The target is the cupin type-2 domain-containing protein of Peptidiphaga gingivicola.

Target sequence: MFPRGDRLPEGTFTGAAYLYPLEDNDLLNAGAVTFEPGARNNWHAHPVAQLLVVTAGEALCKEEGKPAVRVRTGESAYTPAGVRHWHGAVPDAEMTHVAVTLKGPDGPVEWGRPVTDEEYAQAAAEAV

Starting nanobody (VHH), numbered sequentially along the chain: QVQLQESGGGLVQAGGSLRLSCTASGRTSSISAMGWFRQAPGKEREFVATVLMNAPATDYADSVKGRFTISRDNAKNTVYLQMNSLKPEDTAVYYCAAKVYGEYPLRGNYDYWGQGTQVTVSS

The predicted pose of the binder on its target:
């Protein structure tokens, strides 16, 4: 559906992820992000909300303090402002999602630490 | 808004080194990434390097990997480009750029630009 785009830097991802830009304006940023199997971003929070729409494969999405969930092709995940979370591909398949991140006066995304292999494995097991 | 001021350009012999600096002022808390671009005479502006201001993520053009290092000093709102093993093809005007409210380091689509600093590498 989308070109794979450019490799994203490892400082905010574990494994390989790629970005194909879609839109960037005063109100929002949007891109198609492709994750190789098992790849995921670091824990992070957005100062305003983010919407993910899975366009290929299956995602794992994890909010701090809640069980991980699987998000399949054609489904979406909404993350409210300030909620620490991460997302990525399931262990056995590549995943592509469109990420729409709203912009606001409170600054950019707050990146946190990498998701450990142990945390990822637990999320994959519990998300069934 | 954001203003960018470059410094450190000049003339250097091939194999030499230069360190560029770029200091941001104004609404610096909105800056998510800062980077360097360059434009040689008769060529399009090209990406050189970028760094996130709030994570340890960097990216480099293939042509400069292993020779150039981008770094930051957040207390001074400054980024640096250490350019080693310089070649005549590195001759260009180098521009500092800043991205506000972005999520990822990008190779393009930066919001604010400096005036540029000339780097000339003689053989």
């Amino acid at each position: 559906m989308f070109p794979r785009g450019d490799r994203l830097p490892e400082g905010t991802f574990t494994g390989a992820a790629y970005l194909y830009p879609l839109e960037d304006n005063d109100l929002l940023n949007a891109g198609a992000v492709t994750f190789e199997p098992g790849a995921r971003n670091n824990w992070h929070a957005h100062p305003v909300a983010q919407l993910l729409v899975v366009t290929a494969g299956e995602a794992l999405c994890k909010e701090e303090g809640k069980p991980a969930v699987r998000v399949r092709t054609g489904e979406s995940a909404y993350t409210p402002a300030g909620v620490r979370h991460w997302h990525g591909a399931v262990p056995d398949a590549e995943m592509t999602h469109v990420a729409v991140t709203l912009k606001g006066p409170d600054g950019p995304v707050e990146w946190g630490r990498p998701v450990t292999d142990e945390e990822y494995a637990q999320a994959a097991a519990e998300a069934v | 808004q954001v203003q960018l001021q470059e410094s450190g350009g000049g003339l250097v012999q091939a194999g030499g080194s230069l360190r560029l600096s770029c200091t941001a002022s104004g609404r610096t808390s909105s800056i998510s990434a800062m980077g360097w671009f360059r434009q040689a005479p008769g060529k399009e502006r090209e990406f050189v390097a970028t760094v996130l201001m709030n994570a340890p993520a960097t990216d480099y053009a293939d042509s400069v990997k292993g020779r150039f290092t981008i770094s930051r000093d957040n207390a001074k709102n400054t980024v640096y480009l250490q350019m080693n093993s310089l070649k005549p093809e590195d001759t260009a005007v180098y521009y500092c750029a800043a991205k506000v409210y972005g999520e990822y380091p990008l190779r393009g689509n930066y919001d604010y630009w400096g005036q540029g600093t000339q780097v000339t590498v003689s053989s």

The structures and outcomes here all come from computed predictions, not from measurements.

## Variant 1: T58→Y, E103→V

The predicted outcome of the binder mutations T58→Y and E103→V is a complex about as stable as before. In CDR3, E103 hydrogen bonds to target Q50 and T101 and rests against H46. Valine instead packs against target N29, T101 and V109 and makes a backbone hydrogen bond to W111, apparently an even trade. In CDR2, either residue at position 58 only grazes target P9. The starting design remains the template, the best design so far, on which the next variant is built.

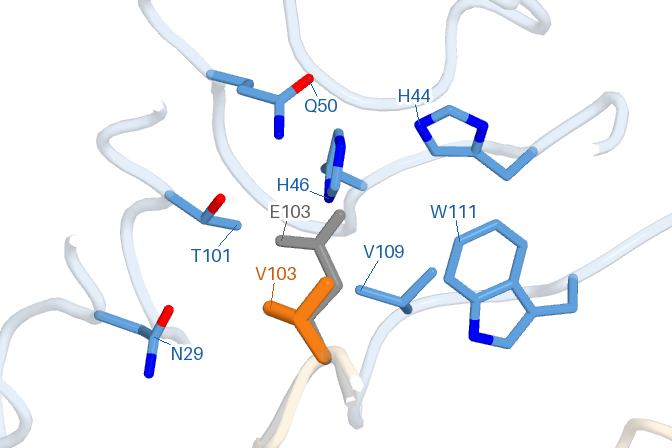
E103→V, with the old side chain gray, the new one orange, and target residues including Q50, T101 and V109 blue. Only one of the repeated predictions is pictured each time, with dashes for its possible hydrogen bonds; the discussion ignores those that don't recur across predictions.

## Variant 2: L52→I, Y101→E, Y104→E

Modeling suggests that L52→I, Y101→E and Y104→E greatly loosen binding relative to the template. The variant cannot be placed reliably, so only the old contacts offer clues. In CDR3, Y101 lies against target K103 and G107, and Y104 against L8, F13, L19 and W111. A charged glutamate probably suits that hydrophobic cluster poorly, though its effect cannot be separated from the other two mutations.

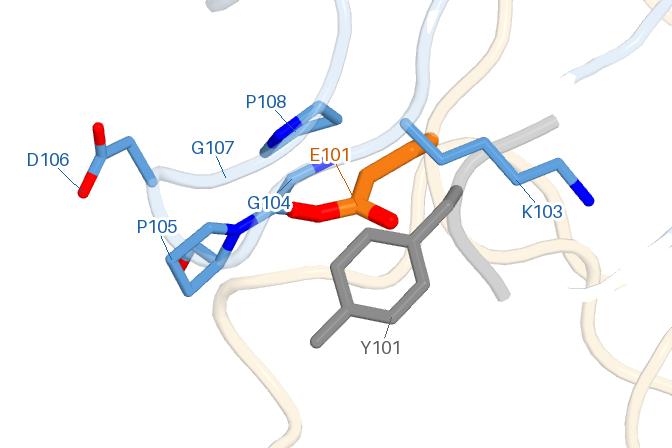
Y101→E beside the target loop from K103 to P108.

## Variant 3: S32→A, D59→N, N109→L

The binder bearing S32→A, D59→N and N109→L is predicted to engage the target less tightly than the template does. In the template, S32 of CDR1 contacts target P108, D59 of CDR2 skims P9, and N109 of CDR3 hydrogen bonds to D24. A leucine side chain cannot make that bond, which is one possible cost, but there is no dependable model of the new complex to check.

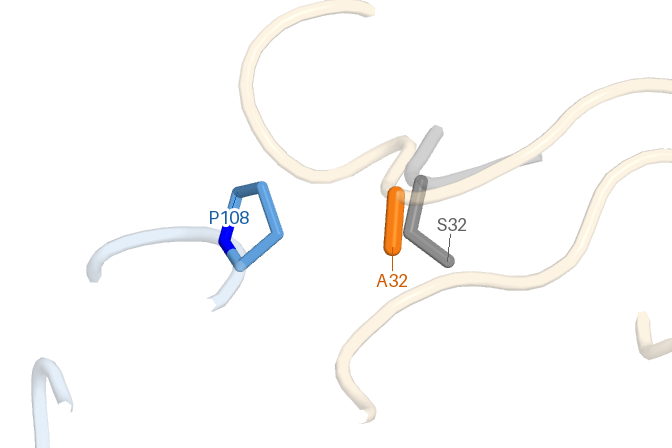
S32→A next to target P108.

## Variant 4: A33→Y, A57→S, P105→I

With A33→Y, A57→S and P105→I, predicted affinity rises above the template's. In CDR2, A57 packs against target P9 and G11. Serine keeps the G11 contact and adds a hydrogen bond to the E10 backbone, a plausible benefit of a small polar residue beside a loop. In CDR3, I105 contacts target P9 as proline does, while position 33 in CDR1 makes no lasting contact either way.

Elsewhere, binder D59 settles against target P9, and binder E103 exchanges its H46 contact and T101 hydrogen bond for packing against N29 and T101. No single mutation can take the credit, and all three enter the template.

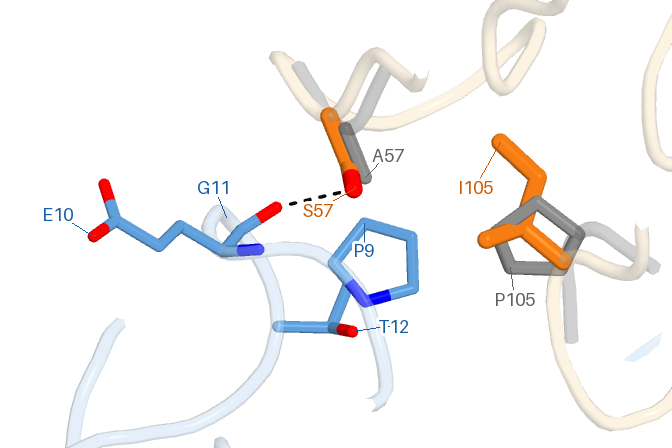
A57→S and P105→I along target P9, E10, G11 and T12.

## Variant 5: S32→Y, L52→I

S32→Y and L52→I on the binder send predicted binding sharply down, leaving no trustworthy bound structure. S32 sits against target P108, where a tyrosine ring may not fit. L52 in CDR2 only brushes target T12 and W111, but isoleucine branches closer to the backbone and could disturb the loop. Both variants with L52→I so far fare badly, although neither isolates it.

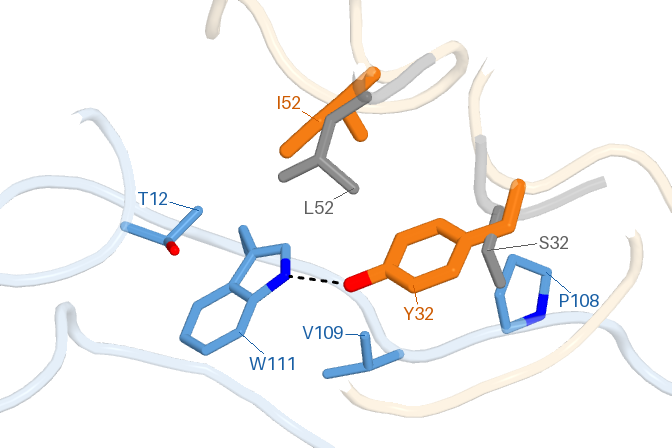
S32→Y and L52→I near target T12, P108, V109 and W111.

## Variant 6: T58→Y, Y101→G, L106→T

With the template as the baseline, T58→Y, Y101→G and L106→T raise computed affinity. Glycine gives up the packing of Y101 against target K103 and G107, and T106, also in CDR3, retains little of leucine's contact with target L19. Position 58 stays peripheral. Binder E103 regains its hydrogen bond to target T101 and shifts its packing from N29 and T101 to V109, while binder S32 eases off P108.

These contacts do not readily explain the gain, though smaller residues may let CDR3 seat differently. All three mutations are carried forward.

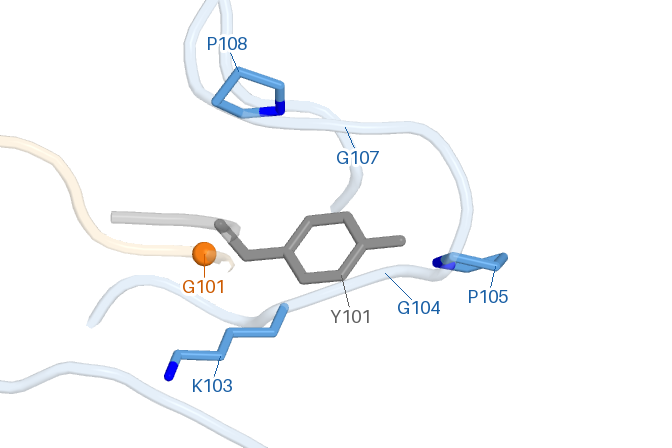
Y101→G beside target K103, G107 and neighboring loop residues.

## Variant 7: A55→I, S57→L, Y104→I

The computed outcome of A55→I, S57→L and Y104→I is a strongly destabilized complex, with no reliable geometry. In the template, Y104 packs against target L8, F13 and W111 and hydrogen bonds to N41. Isoleucine offers neither the ring nor the hydroxyl. In CDR2, larger side chains may also crowd the spots where A55 meets target W111 and S57 bonds to E10. Any of these could contribute.

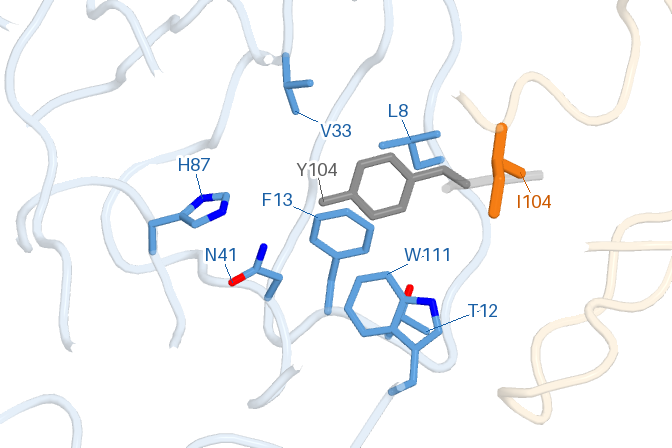
Y104→I laid onto the template's pose, among target L8, F13, N41 and W111.

## Variant 8: S30→R, N54→L, D59→W

The modeled complex suggests that S30→R, N54→L and D59→W loosen binding. In CDR1, R30 gains a hydrogen bond to the target G104 backbone and contact with target P105. W59 reaches target D6 as well as P9. In CDR2, however, leucine replaces the hydrogen bond from N54 to the target V109 backbone with packing against P108. That loss may outweigh the added contacts.

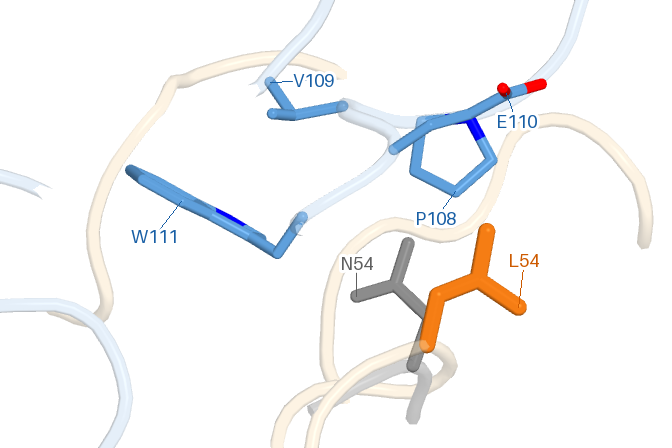
N54→L beside target P108, V109, E110 and W111.

## Variant 9: L52→G, N54→S, G101→N

The binder carrying L52→G, N54→S and G101→N is expected to hold the target less tightly than the template does. S54 makes no hydrogen bond to target V109 here, and G52 loses leucine's light contact with T12 and W111. N101 picks up target K103, and binder E103 moves its packing from V109 to T101. A weaker grip by CDR2 is a reasonable explanation.

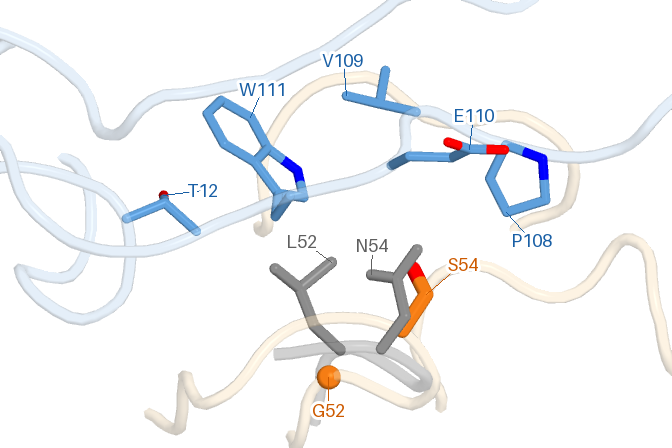
N54→S and L52→G near target T12, V109 and W111.

## Variant 10: N54→R, A55→G, Y58→H

The predicted affinity of the N54→R, A55→G and Y58→H variant sinks below the template's. R54 looks well connected, packing against target P108 and E110, forming a salt bridge with E110 and bonding backbone to backbone with W111. Binder L52 and E103 also gain contacts with W111, while position 58 remains marginal. Yet the hydrogen bond to target V109 is gone, as is the A55 methyl group against W111, and these may matter more than the gains.

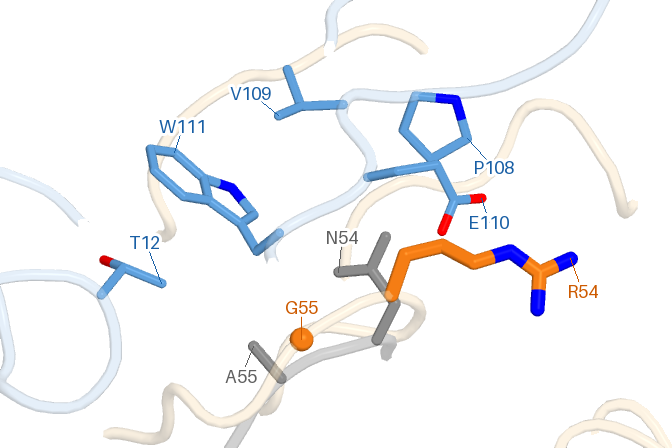
N54→R and A55→G near target P108, V109, E110 and W111.

## Variant 11: S32→W, D59→I

S32→W and D59→I bring modeled binding down against the template. W32 packs against target P108 and V109, where serine only grazes P108. I59 keeps the contact with target P9, and binder Y104 gains one with V33. The contacts do not account for the decline.

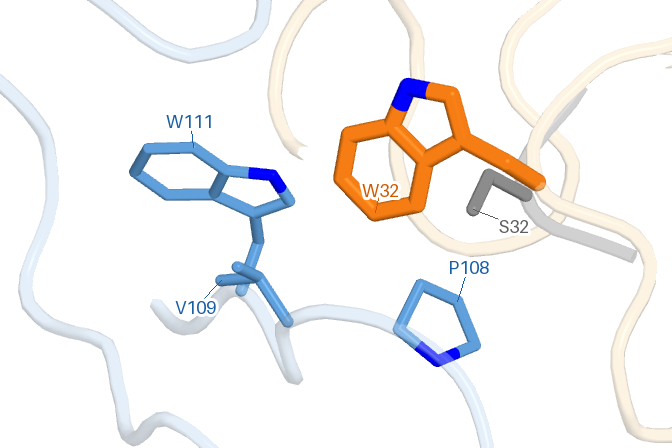
S32→W near target P108, V109 and W111.

## Variant 12: S32→D, N54→S, E103→I

Relative to the template, S32→D, N54→S and E103→I keep predicted affinity near baseline. D32 packs against target P108 and hydrogen bonds to the V109 backbone, and this time S54 keeps its own bond to V109. I103 gives up glutamate's hydrogen bonds to target Q50 and T101 and packs against N29, T101 and V109. Gains and losses may cancel, and the template stays.

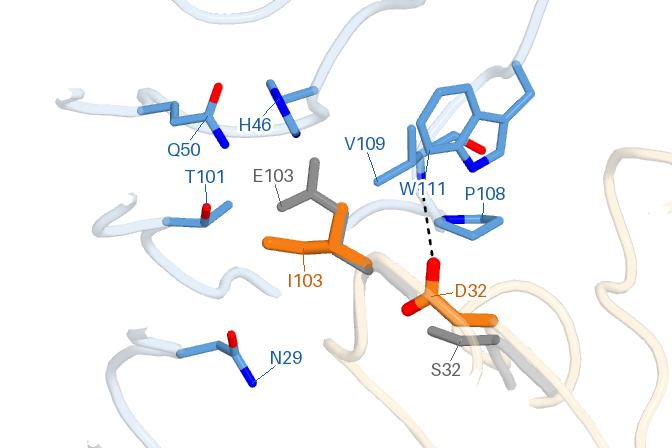
E103→I and S32→D among target N29, Q50, T101, P108 and V109.

## Variant 13: N54→V, G101→R

The predicted result of N54→V and G101→R is a much less stable complex, whose arrangement is uncertain. Valine's side chain cannot reproduce the hydrogen bond from N54 to target V109. Arginine brings bulk and positive charge to a position near target K103, which is also positive. Either could be responsible.

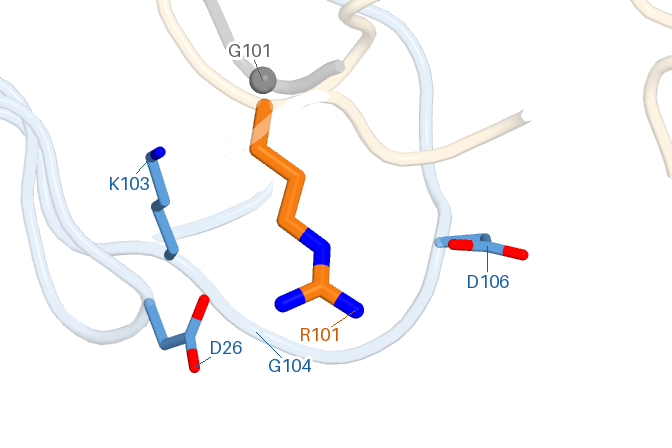
G101→R near target D26, K103, G104 and D106.

## Variant 14: I31→N, Y58→P, T106→S

Modeling indicates that I31→N, Y58→P and T106→S loosen binding severely, with no convincing placement on the target. The original residues make only glancing contacts: I31 of CDR1 with target P108, Y58 with P9 and E10, and T106 with L19. Lost contacts therefore explain little. Proline may instead distort the binder's backbone next to S57.

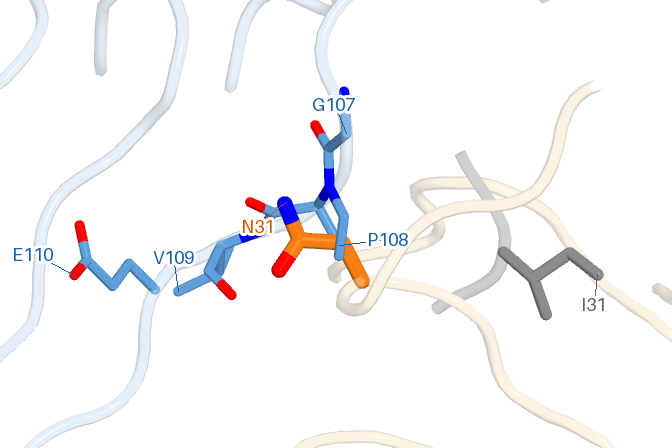
I31→N laid onto the template's pose, beside target G107 through E110.

## Variant 15: S32→D, E103→V

The binder bearing S32→D and E103→V is predicted to engage the target more tightly than the template does. D32 again packs against target P108 and hydrogen bonds to the V109 backbone. V103 drops the hydrogen bonds to target Q50 and T101 and nestles against H46, T101 and V109.

Each mutation has appeared in a neutral variant, so context seems to matter. Compared with variant 12, the advantage could come from keeping N54, from valine's smaller size, or both. The two mutations join the template.

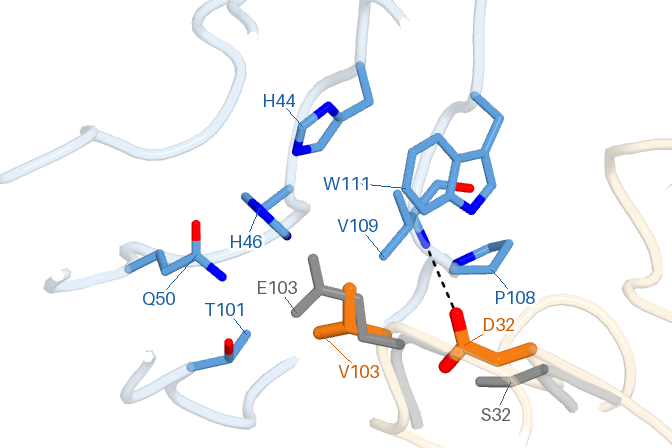
E103→V and S32→D among target H46, T101, P108 and V109.

## The resulting design

Variant 15 is the best overall, carrying S32→D, A33→Y, A57→S, T58→Y, Y101→G, E103→V, P105→I and L106→T. Its predicted binding is far better than the starting design's, and its interface is modeled with moderate confidence.

Final sequence: QVQLQESGGGLVQAGGSLRLSCTASGRTSSIDYMGWFRQAPGKEREFVATVLMNAPSYDYADSVKGRFTISRDNAKNTVYLQMNSLKPEDTAVYYCAAKVGGVYITRGNYDYWGQGTQVTVSS

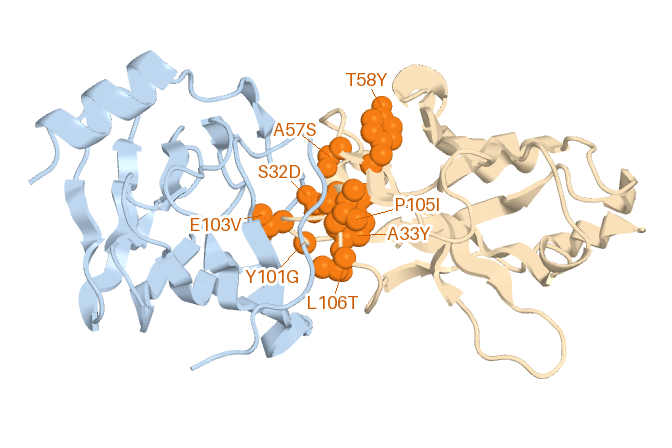
The final complex, with the target pale blue, the binder pale orange and the mutated side chains as orange spheres.

## What this target wants

The predictions favor small polar side chains that hydrogen bond to the backbone of the target's loops: binder D32 and N54 to V109, and S57 to E10. They also favor tyrosine at binder position 104, packed against target L8, F13 and W111 and bonded to N41. Aliphatic residues supply further packing, with binder V103 against H46, T101 and V109, L52 and A55 against W111, and I105 joining D59 against P9. Binder K99 keeps a salt bridge to target D24, though no variant tests it.

Because mutations always come in groups, the warnings are inferences. The predictions disfavor aromatic bulk at binder position 32, hydrophobic residues or arginine at 54, proline at 58, charge at 101, where glycine suffices, and replacement of L52, A55 or Y104. They tend to reward preserving the hydrogen bonds to the target's loop backbone over adding contacts with larger side chains.